The target is a bacterial toluene-4-monooxygenase system B family protein, with this sequence: MPINALFIGDIVTQLVFVLDTDTIAEVAGKIAEHAVGIRVARRDAPMVVYFNGEPLPMSETVAGAGIQPLQCLTVRYAE

The starting binder is an antibody Fv, made of a heavy and a light variable domain: VH: EVKLHQSGAELVNPGASVKISCKAPGYIPRGNKMEWVKQRPGHGLEWIGEINLVYGTTNYNEKFKDKATFTADTSSNTAYMQLSSLTSDDSAVYYCAKQWFKYWGQGTTVTVSS VL: DIELTQSPSSMYASLGERVTITCKASQDIGLDLNWFQQKPGKSPKTLIYHASFLVDGVPSRFSGSGSGQDYSLIISSLEFEDMGIYYCLQLSALPLTFGGGTKLELK

Predicted complex (target, then binder):
Amino acid sequence: MPINALFIGDIVTQLVFVLDTDTIAEVAGKIAEHAVGIRVARRDAPMVVYFNGEPLPMSETVAGAGIQPLQCLTVRYAE
Amino acid sequence: EVKLHQSGAELVNPGASVKISCKAPGYIPRGNKMEWVKQRPGHGLEWIGEINLVYGTTNYNEKFKDKATFTADTSSNTAYMQLSSLTSDDSAVYYCAKQWFKYWGQGTTVTVSS
Amino acid sequence: DIELTQSPSSMYASLGERVTITCKASQDIGLDLNWFQQKPGKSPKTLIYHASFLVDGVPSRFSGSGSGQDYSLIISSLEFEDMGIYYCLQLSALPLTFGGGTKLELK
């Protein structure tokens, strides 16, 4: 499914394709591929994924989280 | 306070089965999974497993895969847990939880007569 | 399975005291940790999710911190209603696992 994605520090949102079976950790990686090392500096820190203003468990799946096509996800490096 | 509504207490004979229901209010906007937890004095809390209320997919703790069976009625936002071949070890309080344990049910006490 | 070790297993504290309860994971679980309270005969009540996020309606004297393997639940000024058992829970990997609990009693 397509999702609207923003990596914090990027200047654009991206349309990223994910599978229902992807974990939130895998989704974070797919989103990072579109931003980190391109417009956002790479950091040695874990990532956090937000959906509707709340962080998601990294082990959860897209299907488990209830994410629907074209909904928005935001990713940042944890402080 | 948001709470999940569970079915009432059960007093049952050894070897029987029980089916516990857990209804989520329709206004919990996130997460498709219902979690199930067992609590006994002296044994703490144990995760039994989970069911996706939209897709019906399940994950069971290996300890409980031959004891518990999850089903769901997606139209009523209700999950069910059936416990089979009951023994005294199954006497416990059982909880459901949703939205990554942000919300819990009130608990269902199951007592297996000896 | 990820093991969660809570410390202390029980404690006494006075009203108004700052209380700190810890949870240590056997491996890195990131921020995928919840804290909940249970009073005798009552259902669990989640206080903190995702290591540090306060559930709406939970008093602001409760806070959570930590990441990786070491986490703390802090009560800034203990009140009488805070007596009970506190548990941590990890959501990083299946099977989901709970800490052994910390019983908090009034001194």

Residues are numbered sequentially along each chain, not by an antibody scheme. Every structure and every effect on binding described here is predicted by computation, not measured.

The site centres on a stretch of the target running from P46 to Q68, much of it loop. It offers two acids (E54 and E60), a nonpolar patch (P55, L56 and P57) and a helical turn of small residues (A63, G64 and A65). At the start, the heavy chain meets the acids and the helical turn, and its W100 lies against the patch. The light chain covers the target's prolines and hydrogen-bonds to its M58 and S59. This design is the first lead, and each round makes changes to the current lead and is compared with it.

Round 1. Does the variant with heavy-chain N52K and light-chain Y49H gain or lose affinity?

Result: It is predicted to lose affinity. The asparagine, in CDR-H2, hydrogen-bonds to the backbone of target A63, which the longer lysine only grazes. The histidine, a framework residue, rests on target P55 as the tyrosine does. The pose shifts, and heavy-chain N32 loses its hydrogen bonds to target A63 and G64. This looser hold on the helical turn may outweigh a new bond from light-chain H50 to the backbone of target L56.

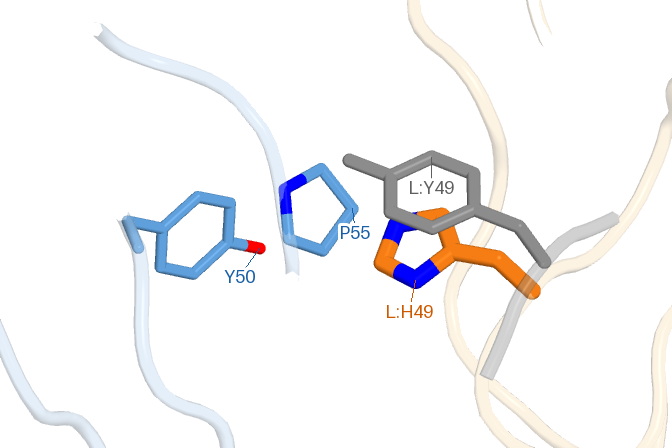
Light-chain Y49H near target Y50 and P55, with the old binder laid onto the new pose, the old side chain in gray, the new one in orange and target residues in blue. In every panel, a dashed line is a polar contact in that particular model; some don't hold up in repeat predictions, and the text doesn't count them.

Round 2. Do light-chain H50V and L96N strengthen the binder's hold?

Result: Yes, predicted binding strengthens, and this variant becomes the current lead. In CDR-L2, the histidine contacts target P55, while the valine reaches both P55 and P57, a reasonable nonpolar match. Position 96 makes no steady contact either way. Light-chain D32 gains hydrogen bonds to target S59, and light-chain Y49 gains one to target E54, though heavy-chain W100 loses its bond to target E60. Neither change can be credited alone.

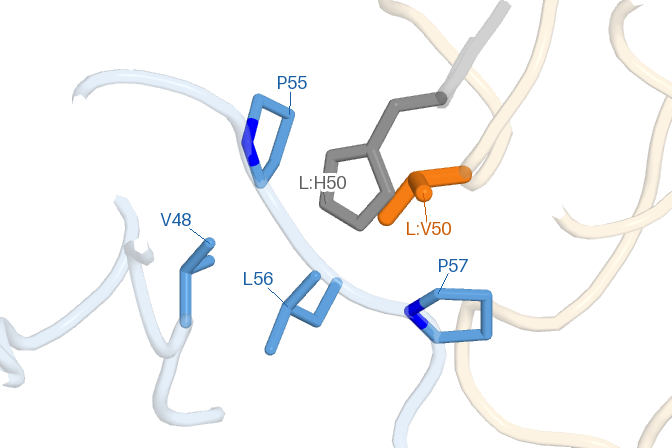
Light-chain H50V beside target V48, P55, L56 and P57.

Round 3. What happens to binding with heavy-chain Q99K and light-chain F53M?

Result: Modelled binding gets much weaker. The glutamine in CDR-H3 hardly reaches target E54, and the lysine forms a salt bridge with it. However, heavy-chain R30 loses its own bridge to that acid and its hydrogen bond to target N52, so the lysine may just displace an existing partner. The flexible methionine also gives up the phenylalanine's packing against target P55.

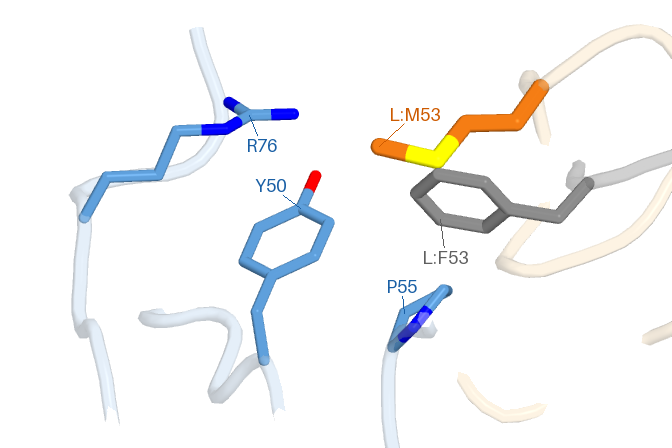
Light-chain F53M near target Y50, P55 and R76.

Round 4. Is binding lost or gained with heavy-chain G31P and Y55F plus light-chain D32N?

Result: Predicted binding declines sharply, and the variant cannot be placed reliably on the target. In the current lead, the glycine skirts target G64 and A65, the tyrosine rests on target A63, and the aspartate hydrogen-bonds to target M58 and S59. Proline could distort CDR-H1, and asparagine trades a hydrogen-bond acceptor for a donor, but the cause remains open.

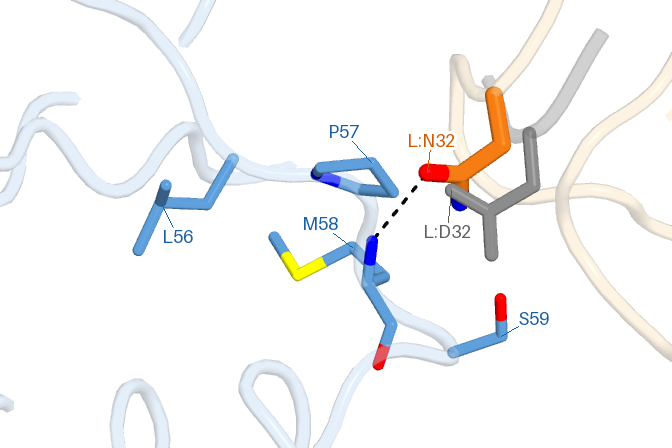
Light-chain D32N with target L56, P57, M58 and S59.

Round 5. Would the binder bind better or worse after heavy-chain P29L and N52D?

Result: Better, by prediction, so both changes join the current lead. Position 29 has no steady target contact before or after, and the aspartate gives up the asparagine's hydrogen bond to target A63. Elsewhere, heavy-chain N32 replaces K33 in packing against target G64, and heavy-chain W100 regains its bond to target E60. Removing the proline may let CDR-H1 settle differently, but the direct contacts do not explain the gain.

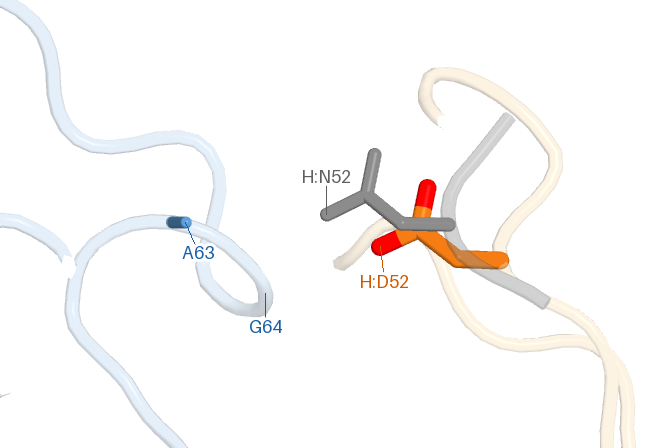
Heavy-chain N52D beside target A63 and G64.

Round 6. Which way does affinity move with light-chain Y49V and V50Y?

Result: Steeply downward in the prediction. The tyrosine at 49 hydrogen-bonds to target E54 and covers P55, and the short valine does neither. The new tyrosine at 50 spreads over target V48, P55 and L56, but light-chain L31 loses target P46, and light-chain D32 loses a bond to target S59. Moving the ring along by one position seems to unsettle CDR-L1.

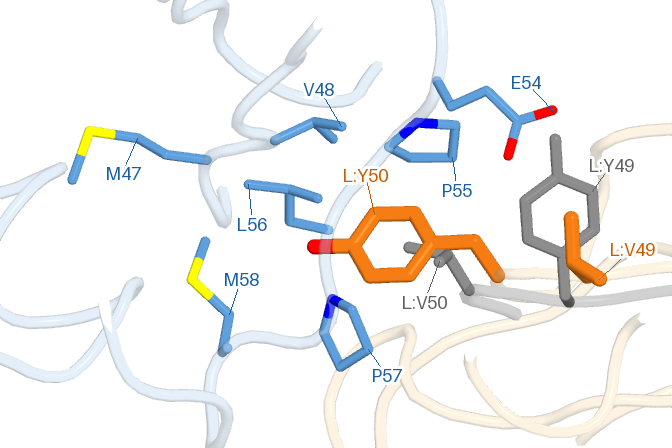
Light-chain V50Y and Y49V along target V48 and E54 to M58.

Round 7. Does affinity rise or fall with heavy-chain G31D and light-chain Y49F?

Result: Computed affinity falls a long way. The aspartate barely meets target G64 and brings negative charge toward an already acidic site. Phenylalanine packs against target P55 and P57 but lacks the hydroxyl that bonds to E54. The heavy chain also loosens: its R30 loses the bond to target N52, and its N32 and Y55 stop packing against the helical turn.

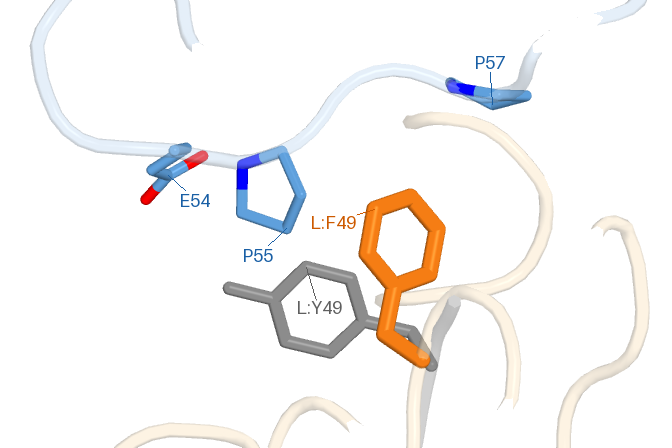
Light-chain Y49F near target E54, P55 and P57.

Round 8. Do heavy-chain N32D and light-chain V50T tighten the binder's grip?

Result: No, predicted binding is far weaker, with no trustworthy pose. The asparagine hydrogen-bonds to the backbone of target A63, and an aspartate side chain cannot donate such a bond to a carbonyl. Threonine adds a hydroxyl where valine rests on target P55. Either mismatch could contribute.

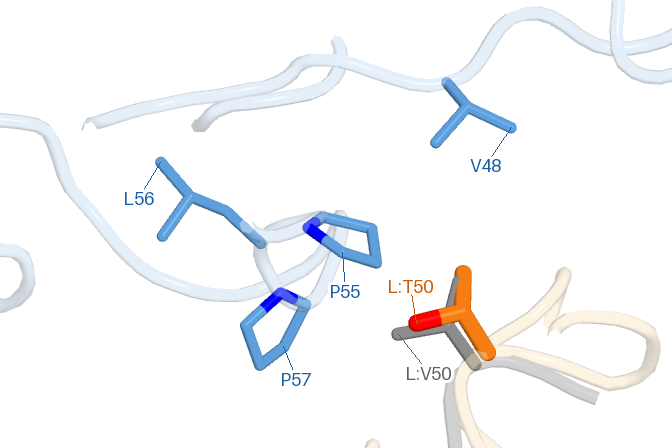
Light-chain V50T with target V48, P55, L56 and P57.

Round 9. What becomes of binding with light-chain L31N, V50A and L91I?

Result: It is predicted to weaken. The polar asparagine drops the leucine's contact with target P46. Alanine still touches target P55, and isoleucine, in CDR-L3, keeps both the packing on target P57 and the backbone bond to S59. Light-chain F53 also leaves target V48, so reduced nonpolar contact is a plausible explanation.

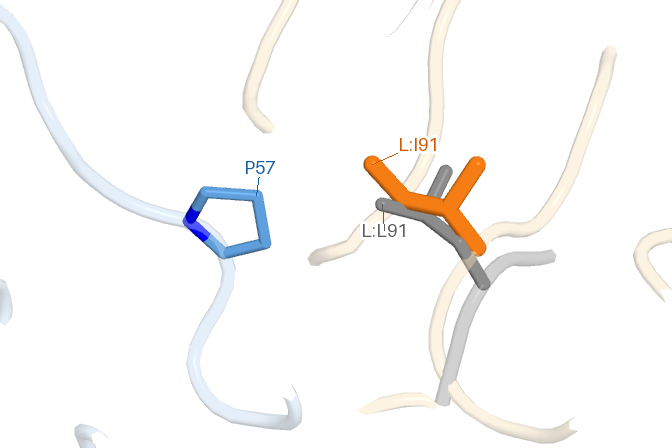
Light-chain L91I against target P57.

Round 10. Is binding gained or lost with heavy-chain N32T and light-chain L91D?

Result: Much of the modelled binding is lost. Threonine keeps hold of target G64 but drops the bond to A63. Aspartate retains the backbone bond to target S59, which needs no particular side chain, but loses the leucine's packing on target P57. A charge probably suits that nonpolar spot poorly. Heavy-chain R30 also loses its bond to target N52.

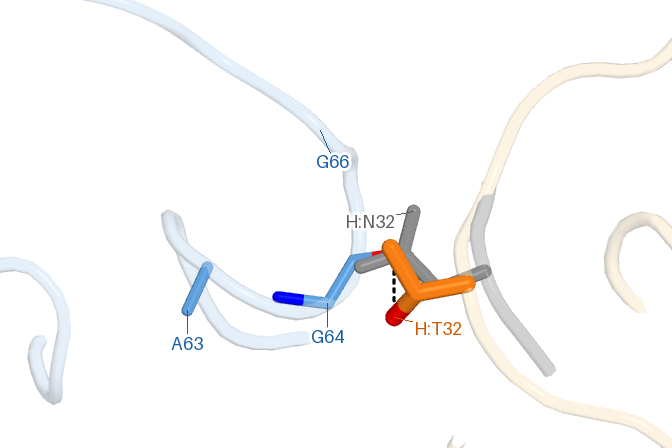
Heavy-chain N32T beside target A63, G64 and G66.

Round 11. Would binding be better or worse after heavy-chain R30K and K33Q plus light-chain L31E?

Result: Far worse, according to the prediction. Lysine at 30 forms a salt bridge with target E54 but lacks the arginine's bond to the backbone of target N52. At 33, the salt bridge to target E60 becomes a neutral hydrogen bond. The glutamate touches target P46 as the leucine does. Overall the binder becomes more negative, which may be costly against an acidic site.

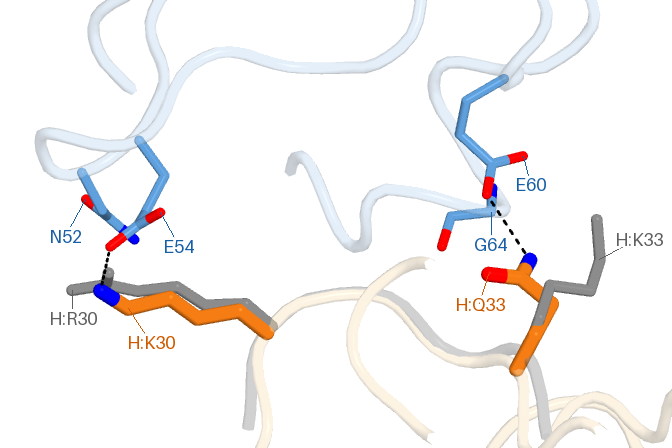
Heavy-chain R30K and K33Q with target N52, E54, E60 and G64.

Round 12. In which direction do heavy-chain R30T and G31L move affinity?

Result: Downward, as computed. Threonine appears too short to make the arginine's contacts with target N52 and E54, and leucine adds bulk while only brushing target G64. Neighbouring heavy-chain N32 loses its packing and backbone bond to G64, and heavy-chain W100 leaves target A65, suggesting a poorer fit around the helical turn.

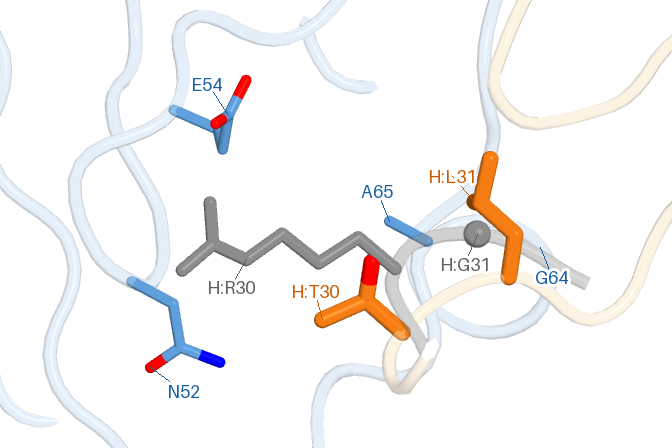
Heavy-chain R30T and G31L with target N52, E54, G64 and A65.

Round 13. Is affinity higher or lower with heavy-chain G31R and light-chain Y49F?

Result: Neither; predicted affinity is about the same, and the current lead stays. Unlike glycine, arginine reaches target E60 and forms a salt bridge, perhaps offsetting the hydrogen bonds lost by heavy-chain R30 and N32. Phenylalanine again trades the bond to target E54 for contact with P57. This variant differs from that of round 7 only at heavy-chain 31, so arginine fares much better there than aspartate, probably because of its charge.

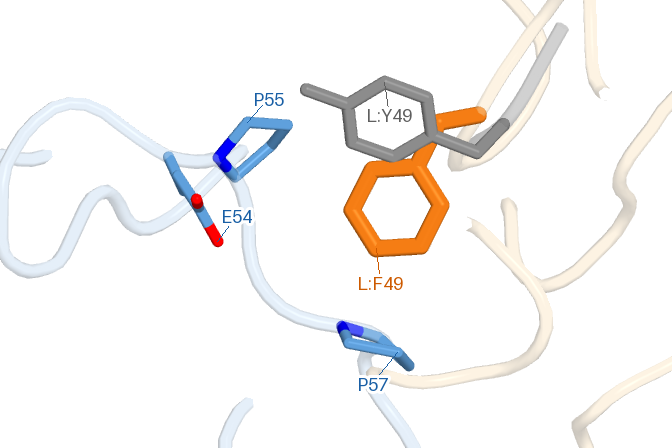
Light-chain Y49F beside target E54, P55 and P57.

Round 14. Do light-chain L33F, V50H and L94G strengthen the hold on the target?

Result: Yes, binding is predicted to strengthen, and the variant becomes the current lead. Position 50 returns to its original histidine and still rests on target P55, so valine is not essential there. Positions 33 and 94 make no steady contact before or after, and light-chain F53 loses target V48. The contacts do not account for the gain, which might come from altered loop shape.

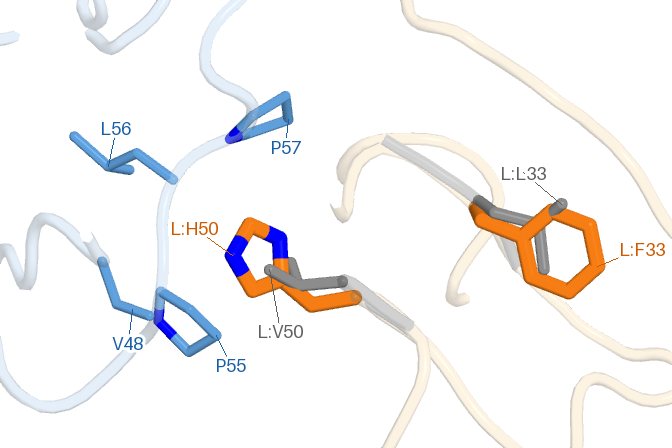
Light-chain V50H and L33F with target V48, P55, L56 and P57.

Round 15. What do heavy-chain W100D and light-chain F53D do to binding?

Result: Predicted binding gets much weaker, and no dependable pose emerges. The tryptophan in CDR-H3 spans target L56, P57, E60 and A65 and hydrogen-bonds to E60, while the phenylalanine covers target Y50 and P55. Two small acids probably leave these surfaces uncovered and may repel the target's glutamates.

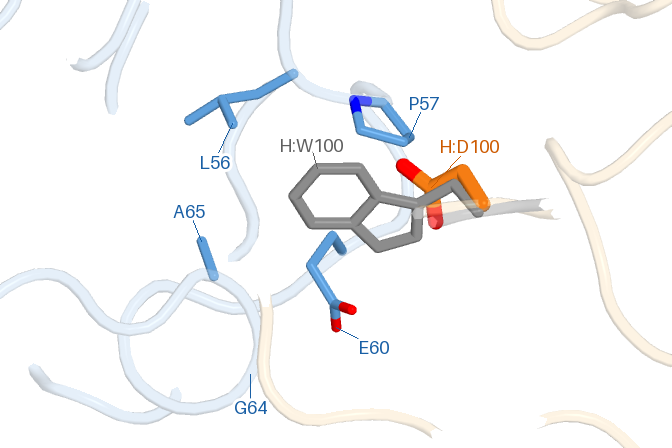
Heavy-chain W100D laid onto the earlier design's pose, with target L56, P57, E60, G64 and A65.

Round 16. Is binding lost or gained with heavy-chain R30F and D52N?

Result: Computed binding declines. Phenylalanine packs against target N52 and E54 as arginine does, but offers neither a positive charge nor the hydrogen bond to N52, which may explain the loss. The restored asparagine, like the aspartate, only grazes target A63 and G64, without recovering its original bond.

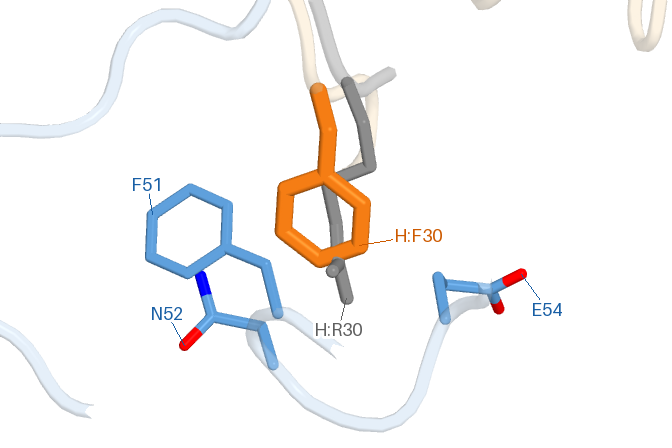
Heavy-chain R30F beside target F51, N52 and E54.

Round 17. Would the binder do better or worse after heavy-chain G31S and light-chain Y49D?

Result: Much worse, in the prediction. Serine, like glycine, scarcely contacts target G64. Aspartate loses the tyrosine's packing on target P55 and its bond to E54, and likely repels that acid. New contacts from light-chain H50 to target L56 and from light-chain F53 to target V48 do not make up the difference.

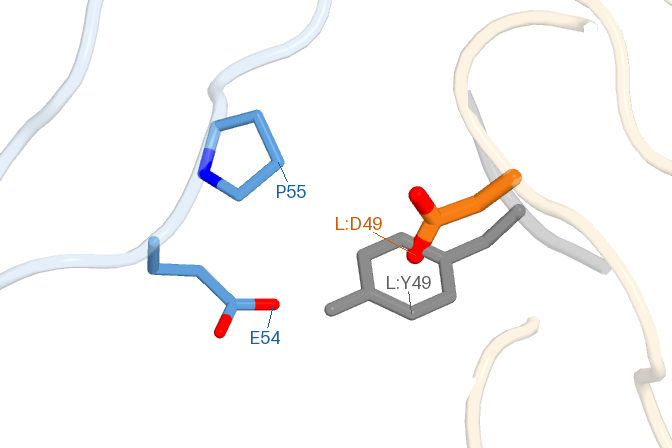
Light-chain Y49D near target E54 and P55.

The best design overall comes from round 14, with a confidently modelled interface and far better predicted binding than the start. It carries heavy-chain P29L and N52D and light-chain L33F, L94G and L96N. None of these five makes a substantial target contact, so any benefit is probably indirect.

Its sequence is: VH: EVKLHQSGAELVNPGASVKISCKAPGYILRGNKMEWVKQRPGHGLEWIGEIDLVYGTTNYNEKFKDKATFTADTSSNTAYMQLSSLTSDDSAVYYCAKQWFKYWGQGTTVTVSS VL: DIELTQSPSSMYASLGERVTITCKASQDIGLDFNWFQQKPGKSPKTLIYHASFLVDGVPSRFSGSGSGQDYSLIISSLEFEDMGIYYCLQLSAGPNTFGGGTKLELK

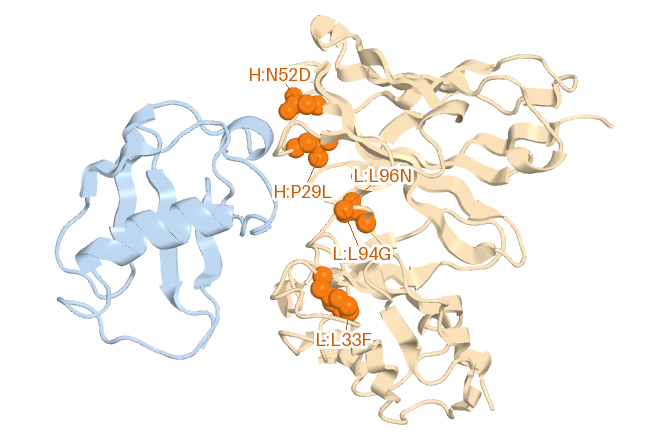
The final complex, with the target in pale blue, the binder in pale orange and side chains that differ from the start as orange spheres.

For this target, the predictions favor nonpolar cover over the patch from P55 to P57: tryptophan at heavy-chain 100, aromatic rings at light-chain 49 and 53, and leucine at light-chain 91, with another leucine at light-chain 31 for target P46. Light-chain 50 accepts histidine or valine. They favor positive partners for the acids, heavy-chain K33 for target E60 and heavy-chain K102 for target E54. They also favor side chains that hydrogen-bond to the target's backbone: heavy-chain R30 to N52, heavy-chain N32 to A63, and light-chain D32 to M58 and S59.

Because changes come in groups, most single preferences are inferences. Even so, the predictions weigh against shrinking the aromatic contacts, replacing heavy-chain R30, or placing new acids against the prolines, glutamates or helical turn. They favor keeping this contact network intact and varying the loop residues around it.